# Substitutions in a nanobody modelled against glutamate racemase

Target, bacterial glutamate racemase: MNNNSIGVFDSGLGGLTVLKEITSILPSENIVYFGDTARVPYGSRSKETVIKYTFQAINFLISKGVKAIVIACNTATARSLELAQAKYDIPIIGVIEAGARTAAYTTKNKVVGVIGTEGTINSKAYEGEIHKLDDRITIIGKACPLFVPIVEEGWANTEVAELTAKKYLEELQASNIDSLVLGCTHYPLLKKTINKVLEGKISLVNPARETAKDLKDVLTKNNLLNTNADKGGYYKYYVSDIPERFASIGKEFLNREITDIEQVEIQKY

Starting nanobody (VHH): QVQLQESGGGLVQAGGSLRLSCAVSGIDFSSAMMYWYRQAPGKQRELVAIIFQNGETVYADSAKGRFTISRDNTKNTVYLQMDNLKPEDTAVYYCNASVNRQQYWGQGTQVTVSS

Here is the predicted structure of the unmutated complex.
Amino acid sequence: MNNNSIGVFDSGLGGLTVLKEITSILPSENIVYFGDTARVPYGSRSKETVIKYTFQAINFLISKGVKAIVIACNTATARSLELAQAKYDIPIIGVIEAGARTAAYTTKNKVVGVIGTEGTINSKAYEGEIHKLDDRITIIGKACPLFVPIVEEGWANTEVAELTAKKYLEELQASNIDSLVLGCTHYPLLKKTINKVLEGKISLVNPARETAKDLKDVLTKNNLLNTNADKGGYYKYYVSDIPERFASIGKEFLNREITDIEQVEIQKY
Amino acid sequence: QVQLQESGGGLVQAGGSLRLSCAVSGIDFSSAMMYWYRQAPGKQRELVAIIFQNGETVYADSAKGRFTISRDNTKNTVYLQMDNLKPEDTAVYYCNASVNRQQYWGQGTQVTVSS
């Protein structure tokens, strides 16, 4: 039993979609969120840069006394999770295992699409995790680098988003997929647009809720759950760029006001 | 003190070409999503083309195959090359920049395509 915070790390704003699921499933837990808004996007960065940034974020969260860490960013999970788990003594989980498990259980025709950043898609991390569960599944990955900027500019439900989604998804539609993994924390905000373009014919897999369930299991197994409701449910946000922009846009992702937020010089960690 | 200044409009015969330019100052141009919109008389403003920070482009159906959007980050300028123009392309063309969820508009430039 432990009332220390859970650390949640994302490259930017999108990790709030994972945080939303965590607060729903674990409402008594305290949370420290770090969004690396000054150095986004991660998806086009080198593997070495993503690992460096992830370790700085983890070091920062550890400096806040967190009891466990969730790497919400798919790109950071894909590049860094195993190295982080080997280096640090506290539990660290990512989002790809949960997303892969859900996709493997959802597909009926064994043809699964995965959209994500270049870093996530090129890493083959989803293929690797899905094939551990069922090596007969065909996985078709598509990098969608325009989706993050579209979401962060508030355009997720616009003609801009629709035209861009048509461009990216046409290959996947031609490939007879029956399910599509939303392999970036920003992409749940495009769900309506993506469903519209796909005509509602393809099941969308959002890793965020299943990641929150995995976190609960990890906290339970390690006897780390906060059982004192009087000392729980507090959220502190840190960002590497302008806090006011994060708070303004972030409530769209979280469906909650963001009031306790601070800027951090992440490069010194 | 953000300024977007369109130029290059004018009168052209059907089948002809025009190149529009939009010079941008007062914002971080390399961080902006840049757009061309147009508005024909009595109609709503409609999207023509987008060029993103990374140089990728998206076109409305009416512009595909005939129009090309481009940007020059060294000159803080976005361009719209319009080929094989039709009378239906007659409109005021507007440059737009989106950065940090704020949009900035130019004054527009008239394009008139005569049959």

Numbering is sequential along each chain, without an antibody scheme, and every residue named from 145 upward belongs to the target. The site is mostly helical. It offers hydrophobic side chains (Leu146, Ile150, Val160, Leu163, Ile249 and the loop residue Trp155) alongside charged ones (Glu152, Glu153, Lys167, Glu252).

All structures and effects on binding here are a prediction model's estimates, and none is measured. Each step changes the baseline, meaning the best design so far, and is compared with it.

## Step 1: p.Gly55Asp

Binder Gly55, in CDR2, has no consistent contact with the target. Modeling suggests that the binder retains about the same affinity with p.Gly55Asp. Asp55 also stays clear of the target, so its carboxylate probably has little to gain or disturb. The baseline keeps Gly55.

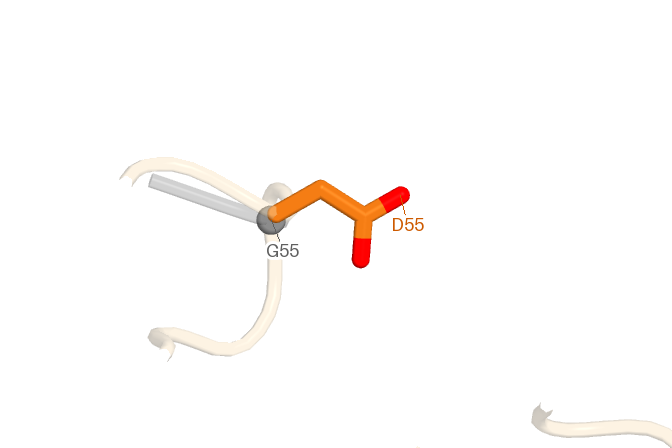
Close-up of p.Gly55Asp, with the old side chain gray and the new one orange; target residues, blue in these close-ups, are too distant to appear here. The close-ups each come from a single predicted structure, whose polar contacts are dashed; a bond that most other predictions lack is treated as absent in the text.

## Step 2: p.Val58Asn

Val58, in CDR2, rests against target Leu163. Swapped into the baseline, p.Val58Asn is predicted to impair binding severely. The variant has no reliable placement on the target, so its contacts cannot be read. A polar amide is plausibly a poor partner for leucine, since it sheds water without receiving hydrogen bonds in return. Val58 stays.

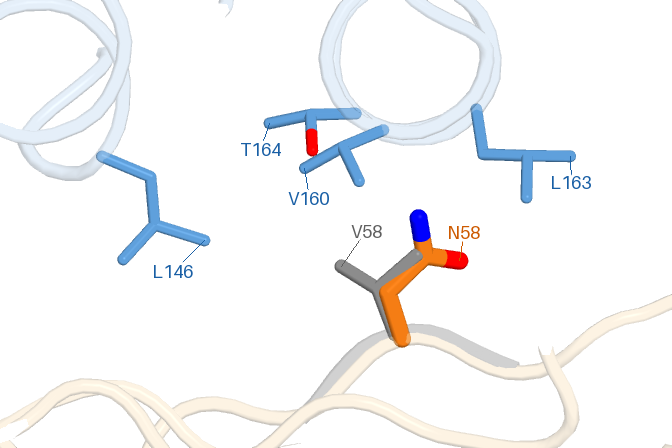
p.Val58Asn overlaid on the baseline pose, with target Leu146, Val160, Leu163 and Thr164.

## Step 3: p.Glu56Arg

Glu56, in CDR2, lies against target Leu146 and forms a salt bridge with Lys167. The likely effect of p.Glu56Arg is much weaker predicted binding. The model no longer settles on a convincing complex. Reversing the charge presumably turns attraction to Lys167 into repulsion. Glu56 stays.

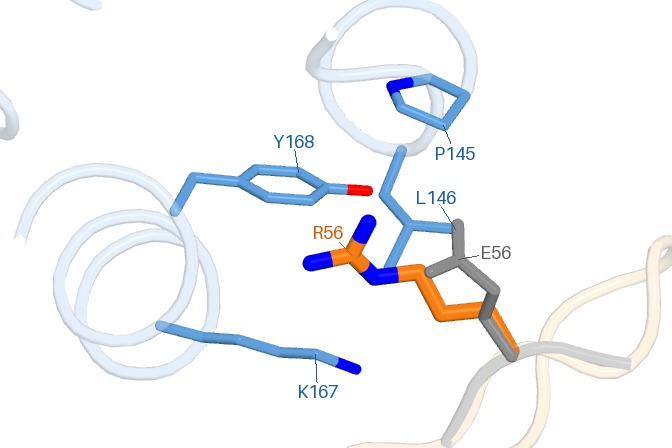
p.Glu56Arg overlaid on the baseline pose, with target Pro145, Leu146, Lys167 and Tyr168.

## Step 4: p.Arg101Leu

Arg101, in CDR3, hydrogen-bonds to the backbone of target Val151 and Glu152 and forms a salt bridge with Glu252. It also lies against Glu153 and Ile249, and makes a backbone hydrogen bond to Glu153. Owing to p.Arg101Leu, the modelled complex weakens greatly, and the binder's position becomes uncertain. Leucine keeps some hydrocarbon bulk but has no charge or side-chain donors, which suggests that packing alone is insufficient here. Arg101 stays.

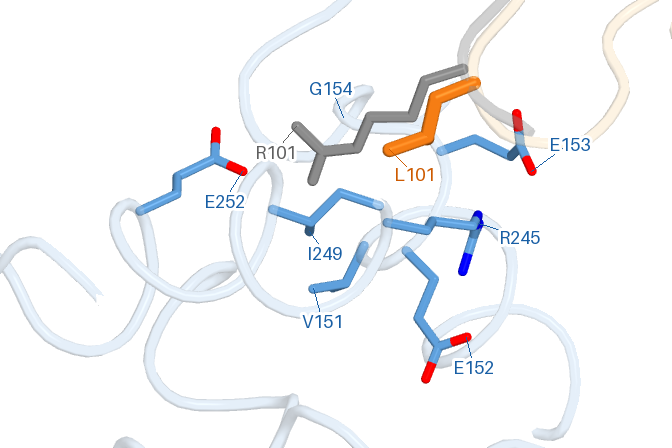
p.Arg101Leu overlaid on the baseline pose, with target residues including Val151, Glu152, Glu153, Ile249 and Glu252.

## Step 5: p.Arg101Asp

Aspartate now replaces the arginine that links target Glu252 with the backbone of Val151 and Glu152. For binding, p.Arg101Asp is predicted to be detrimental. No dependable binding geometry emerges. A short, negative side chain cannot donate the same hydrogen bonds and probably sits poorly among the target's glutamates. The baseline is unchanged.

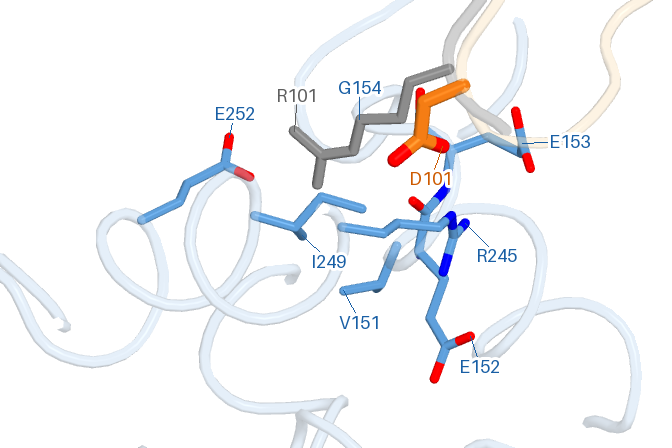
p.Arg101Asp overlaid on the baseline pose, with target residues including Val151, Glu152, Glu153 and Glu252.

## Step 6: p.Asn100Lys

Asn100, in CDR3, makes a backbone hydrogen bond to target Glu153. Modeling suggests that p.Asn100Lys leaves affinity roughly unchanged. Lys100 preserves that bond and adds contact with target Arg245. The backbone interaction apparently tolerates a different side chain, while any packing benefit may be offset by bringing positive charges together. The baseline keeps Asn100.

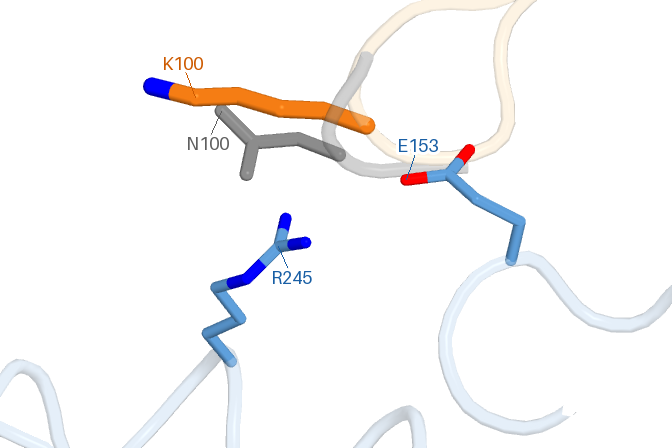
Close-up of p.Asn100Lys with target Glu153 and Arg245.

## Step 7: p.Arg101Glu

Glutamate takes the place of Arg101, the salt-bridge partner of target Glu252 and a neighbor of Glu153 and Ile249. Introduced into the baseline, p.Arg101Glu sharply impairs computed binding. The model cannot dock the variant with confidence. Leucine, aspartate and glutamate all lack arginine's positive, hydrogen-donating tip, the likeliest shared cause of their losses. The available contacts do not explain why aspartate costs less. Arg101 stays.

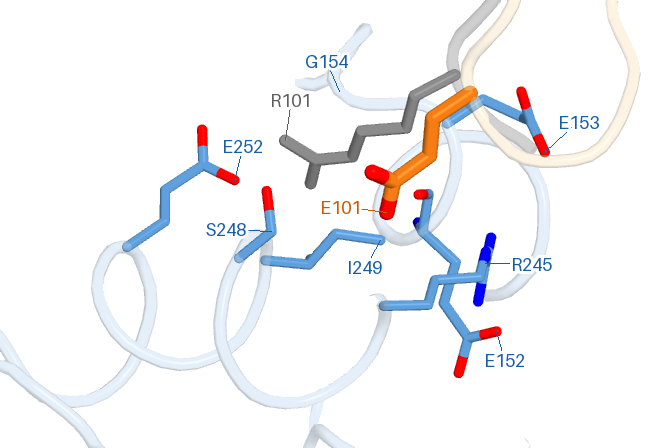
p.Arg101Glu overlaid on the baseline pose, with target residues including Glu152, Glu153, Arg245, Ile249 and Glu252.

## Step 8: p.Ser98Trp

Ser98, in CDR3, hydrogen-bonds to target Glu153. The expected effect of p.Ser98Trp is that binding gets far weaker. The arrangement of the complex is left in doubt. Tryptophan removes the small hydroxyl and probably crowds the space beside target Glu153 and Trp155. Ser98 stays.

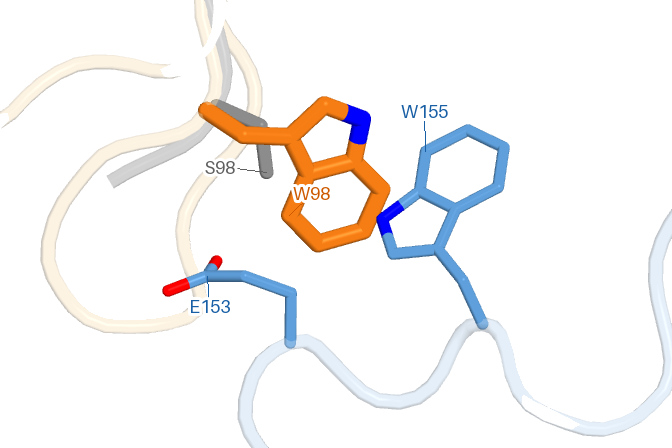
p.Ser98Trp overlaid on the baseline pose, with target Glu153 and Trp155.

## Step 9: p.Met33Phe

Met33, in CDR1, sits against target Glu153. With p.Met33Phe, the modelled complex strengthens greatly. Phe33 keeps that contact and also reaches target Pro149 and Ile150, while binder Val99 gains a backbone hydrogen bond to Glu153. The broad, rigid ring likely covers this nonpolar patch better than flexible methionine, and may help seat CDR3. Phe33 enters the baseline.

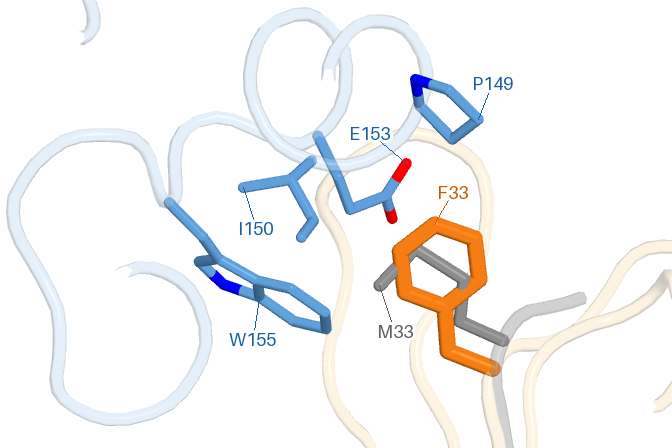
Close-up of p.Met33Phe with target Pro149, Ile150, Glu153 and Trp155.

## Step 10: p.Tyr35Phe

In the current baseline, Tyr35 of CDR1 contacts target Trp155. For binding, p.Tyr35Phe is predicted to be strongly beneficial. Phe35 meets both Trp155 and Val160, recovering a Val160 contact that tyrosine makes in the starting design. The substitution removes only a hydroxyl, so the plain ring probably fits these hydrophobic neighbors without the cost of burying a polar group. Phe35 joins Phe33 in the baseline.

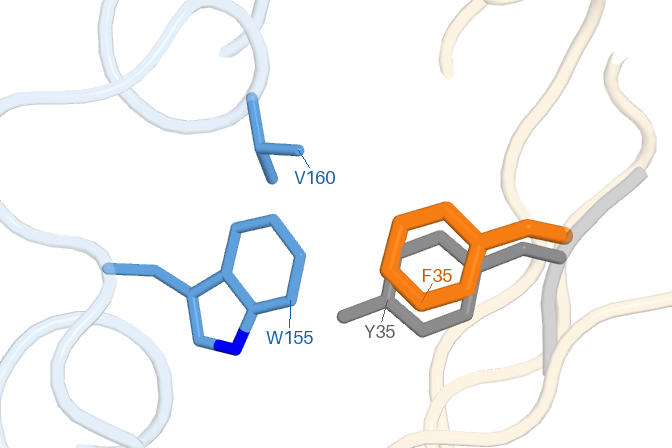
Close-up of p.Tyr35Phe with target Trp155 and Val160.

## Step 11: p.Phe52Pro

Phe52, in CDR2, now spans target Leu146, Ile150 and Val160. Modeling suggests that the binder loses affinity with p.Phe52Pro. Pro52 reaches only Leu146. Binder Phe33 picks up Trp155 and framework Leu47 picks up Val160, but CDR3 loses the Ser98 hydrogen bond and Gln103 contact with Trp155, plus the Val99 bond to Glu153. The smaller ring likely leaves the patch underfilled and lets the interface shift. Phe52 stays.

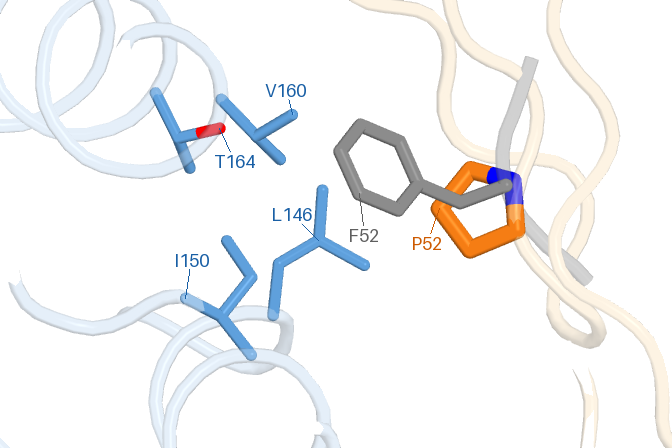
Close-up of p.Phe52Pro with target Leu146, Ile150, Val160 and Thr164.

## Step 12: p.Asn54Asp

Asn54, in CDR2, only grazes target Leu146. Placed in the baseline, p.Asn54Asp is expected to impair binding. Asp54 has the same marginal contact, but binder Glu56 loses a hydrogen bond that it makes to target Tyr168 in the baseline. An extra negative charge near Glu56 may unsettle the loop, although position 54's own contacts do not explain the loss. Asn54 stays.

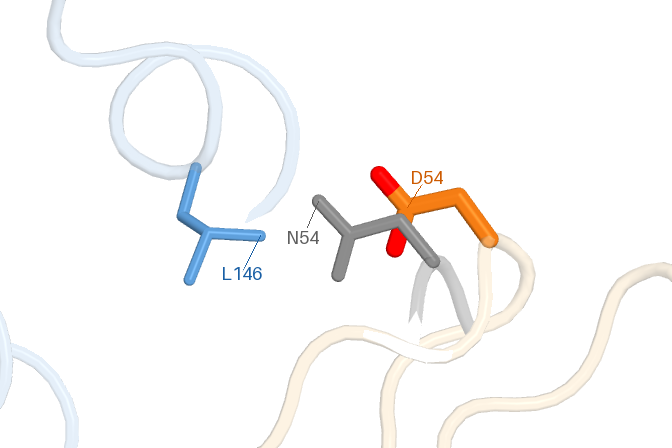
Close-up of p.Asn54Asp with target Leu146.

## Step 13: p.Phe52Tyr

This substitution adds a hydroxyl to the ring that covers target Leu146, Ile150 and Val160. The likely effect of p.Phe52Tyr is weaker modelled binding. Tyr52 keeps Leu146 and Ile150, and both touches and hydrogen-bonds to Thr164. It gives up Val160, which binder Leu47 now contacts, and Glu56 loses its salt bridge with target Lys167. Accommodating the hydroxyl seems to displace interactions worth more than the new bond. Phe52 stays.

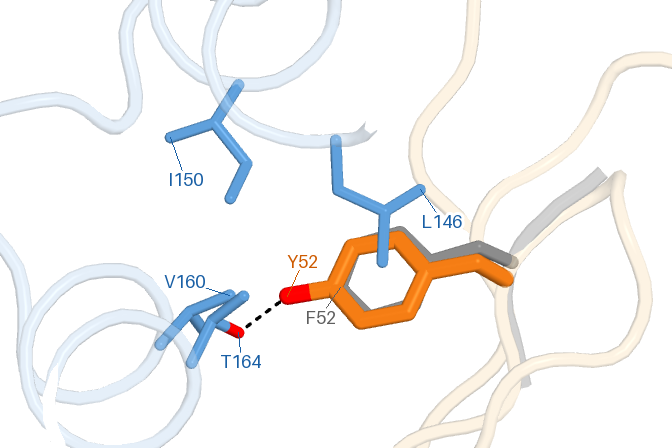
Close-up of p.Phe52Tyr with target Leu146, Ile150, Val160 and Thr164.

## Step 14: p.Phe52Asn

A small amide replaces the same ring over target Leu146, Ile150 and Val160. Owing to p.Phe52Asn, the computed complex weakens greatly. Asn52 retains only Leu146. Binder Leu47 gains contact with Val160 and Glu56 with Pro145, but Glu56 loses its bonds to Lys167 and Tyr168, and Val99 loses its bond to Glu153. Proline is smaller than phenylalanine, tyrosine is more polar and asparagine is both, which may explain why it fares worst. Phe52 stays.

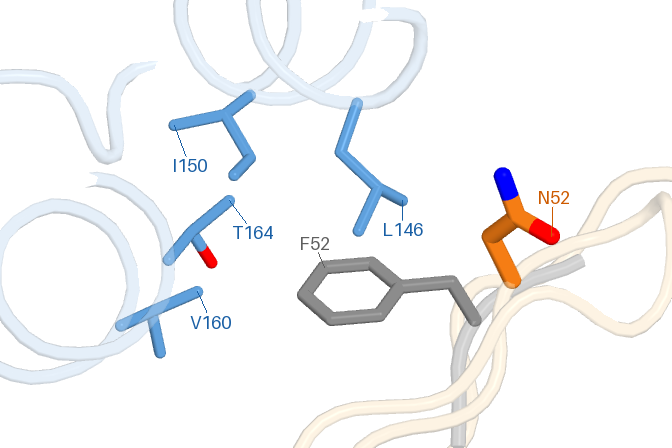
Close-up of p.Phe52Asn with target Leu146, Ile150, Val160 and Thr164.

## The resulting design

The best design carries p.Met33Phe and p.Tyr35Phe. It is predicted to bind far better than the starting nanobody, and its interface is modelled with confidence.

Final sequence: QVQLQESGGGLVQAGGSLRLSCAVSGIDFSSAFMFWYRQAPGKQRELVAIIFQNGETVYADSAKGRFTISRDNTKNTVYLQMDNLKPEDTAVYYCNASVNRQQYWGQGTQVTVSS

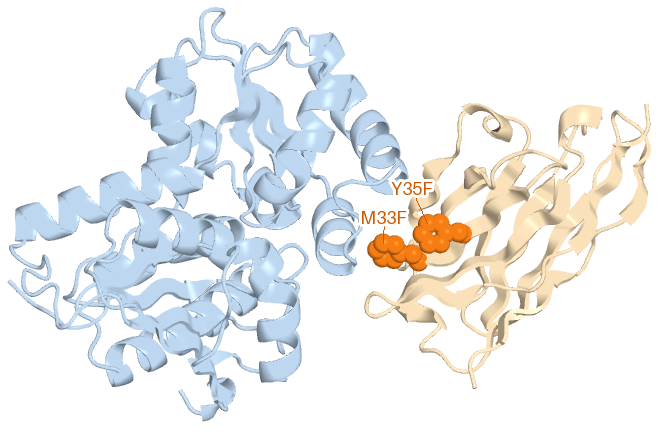
The whole final complex, with the target pale blue, the binder pale orange and the substituted side chains, Phe33 and Phe35, as orange spheres.

## What this target wants from a binder

The predictions favor plain aromatic rings over the target's hydrophobic surface: binder Phe33 on Pro149 and Ile150, Phe35 on Trp155 and Val160, and Phe52 on Leu146, Ile150 and Val160. Nonpolar Val58 extends this coverage to Leu163.

Around that core, they favor matched polar partners. Binder Arg101 supplies a long, positive side chain for Glu252 and the backbone of Val151 and Glu152. Acidic Glu56 pairs with Lys167 and Tyr168, while small Ser98 hydrogen-bonds to Glu153 and Trp155. Aspartate at binder position 55 and lysine at 100 appear tolerated, without clear benefit.

The models disfavor a ring hydroxyl at binder positions 35 and 52, a smaller residue at 52, a polar amide at 58 and a bulky ring at 98. They also argue against reversing the charge at 56, removing or reversing it at 101, and introducing aspartate at 54.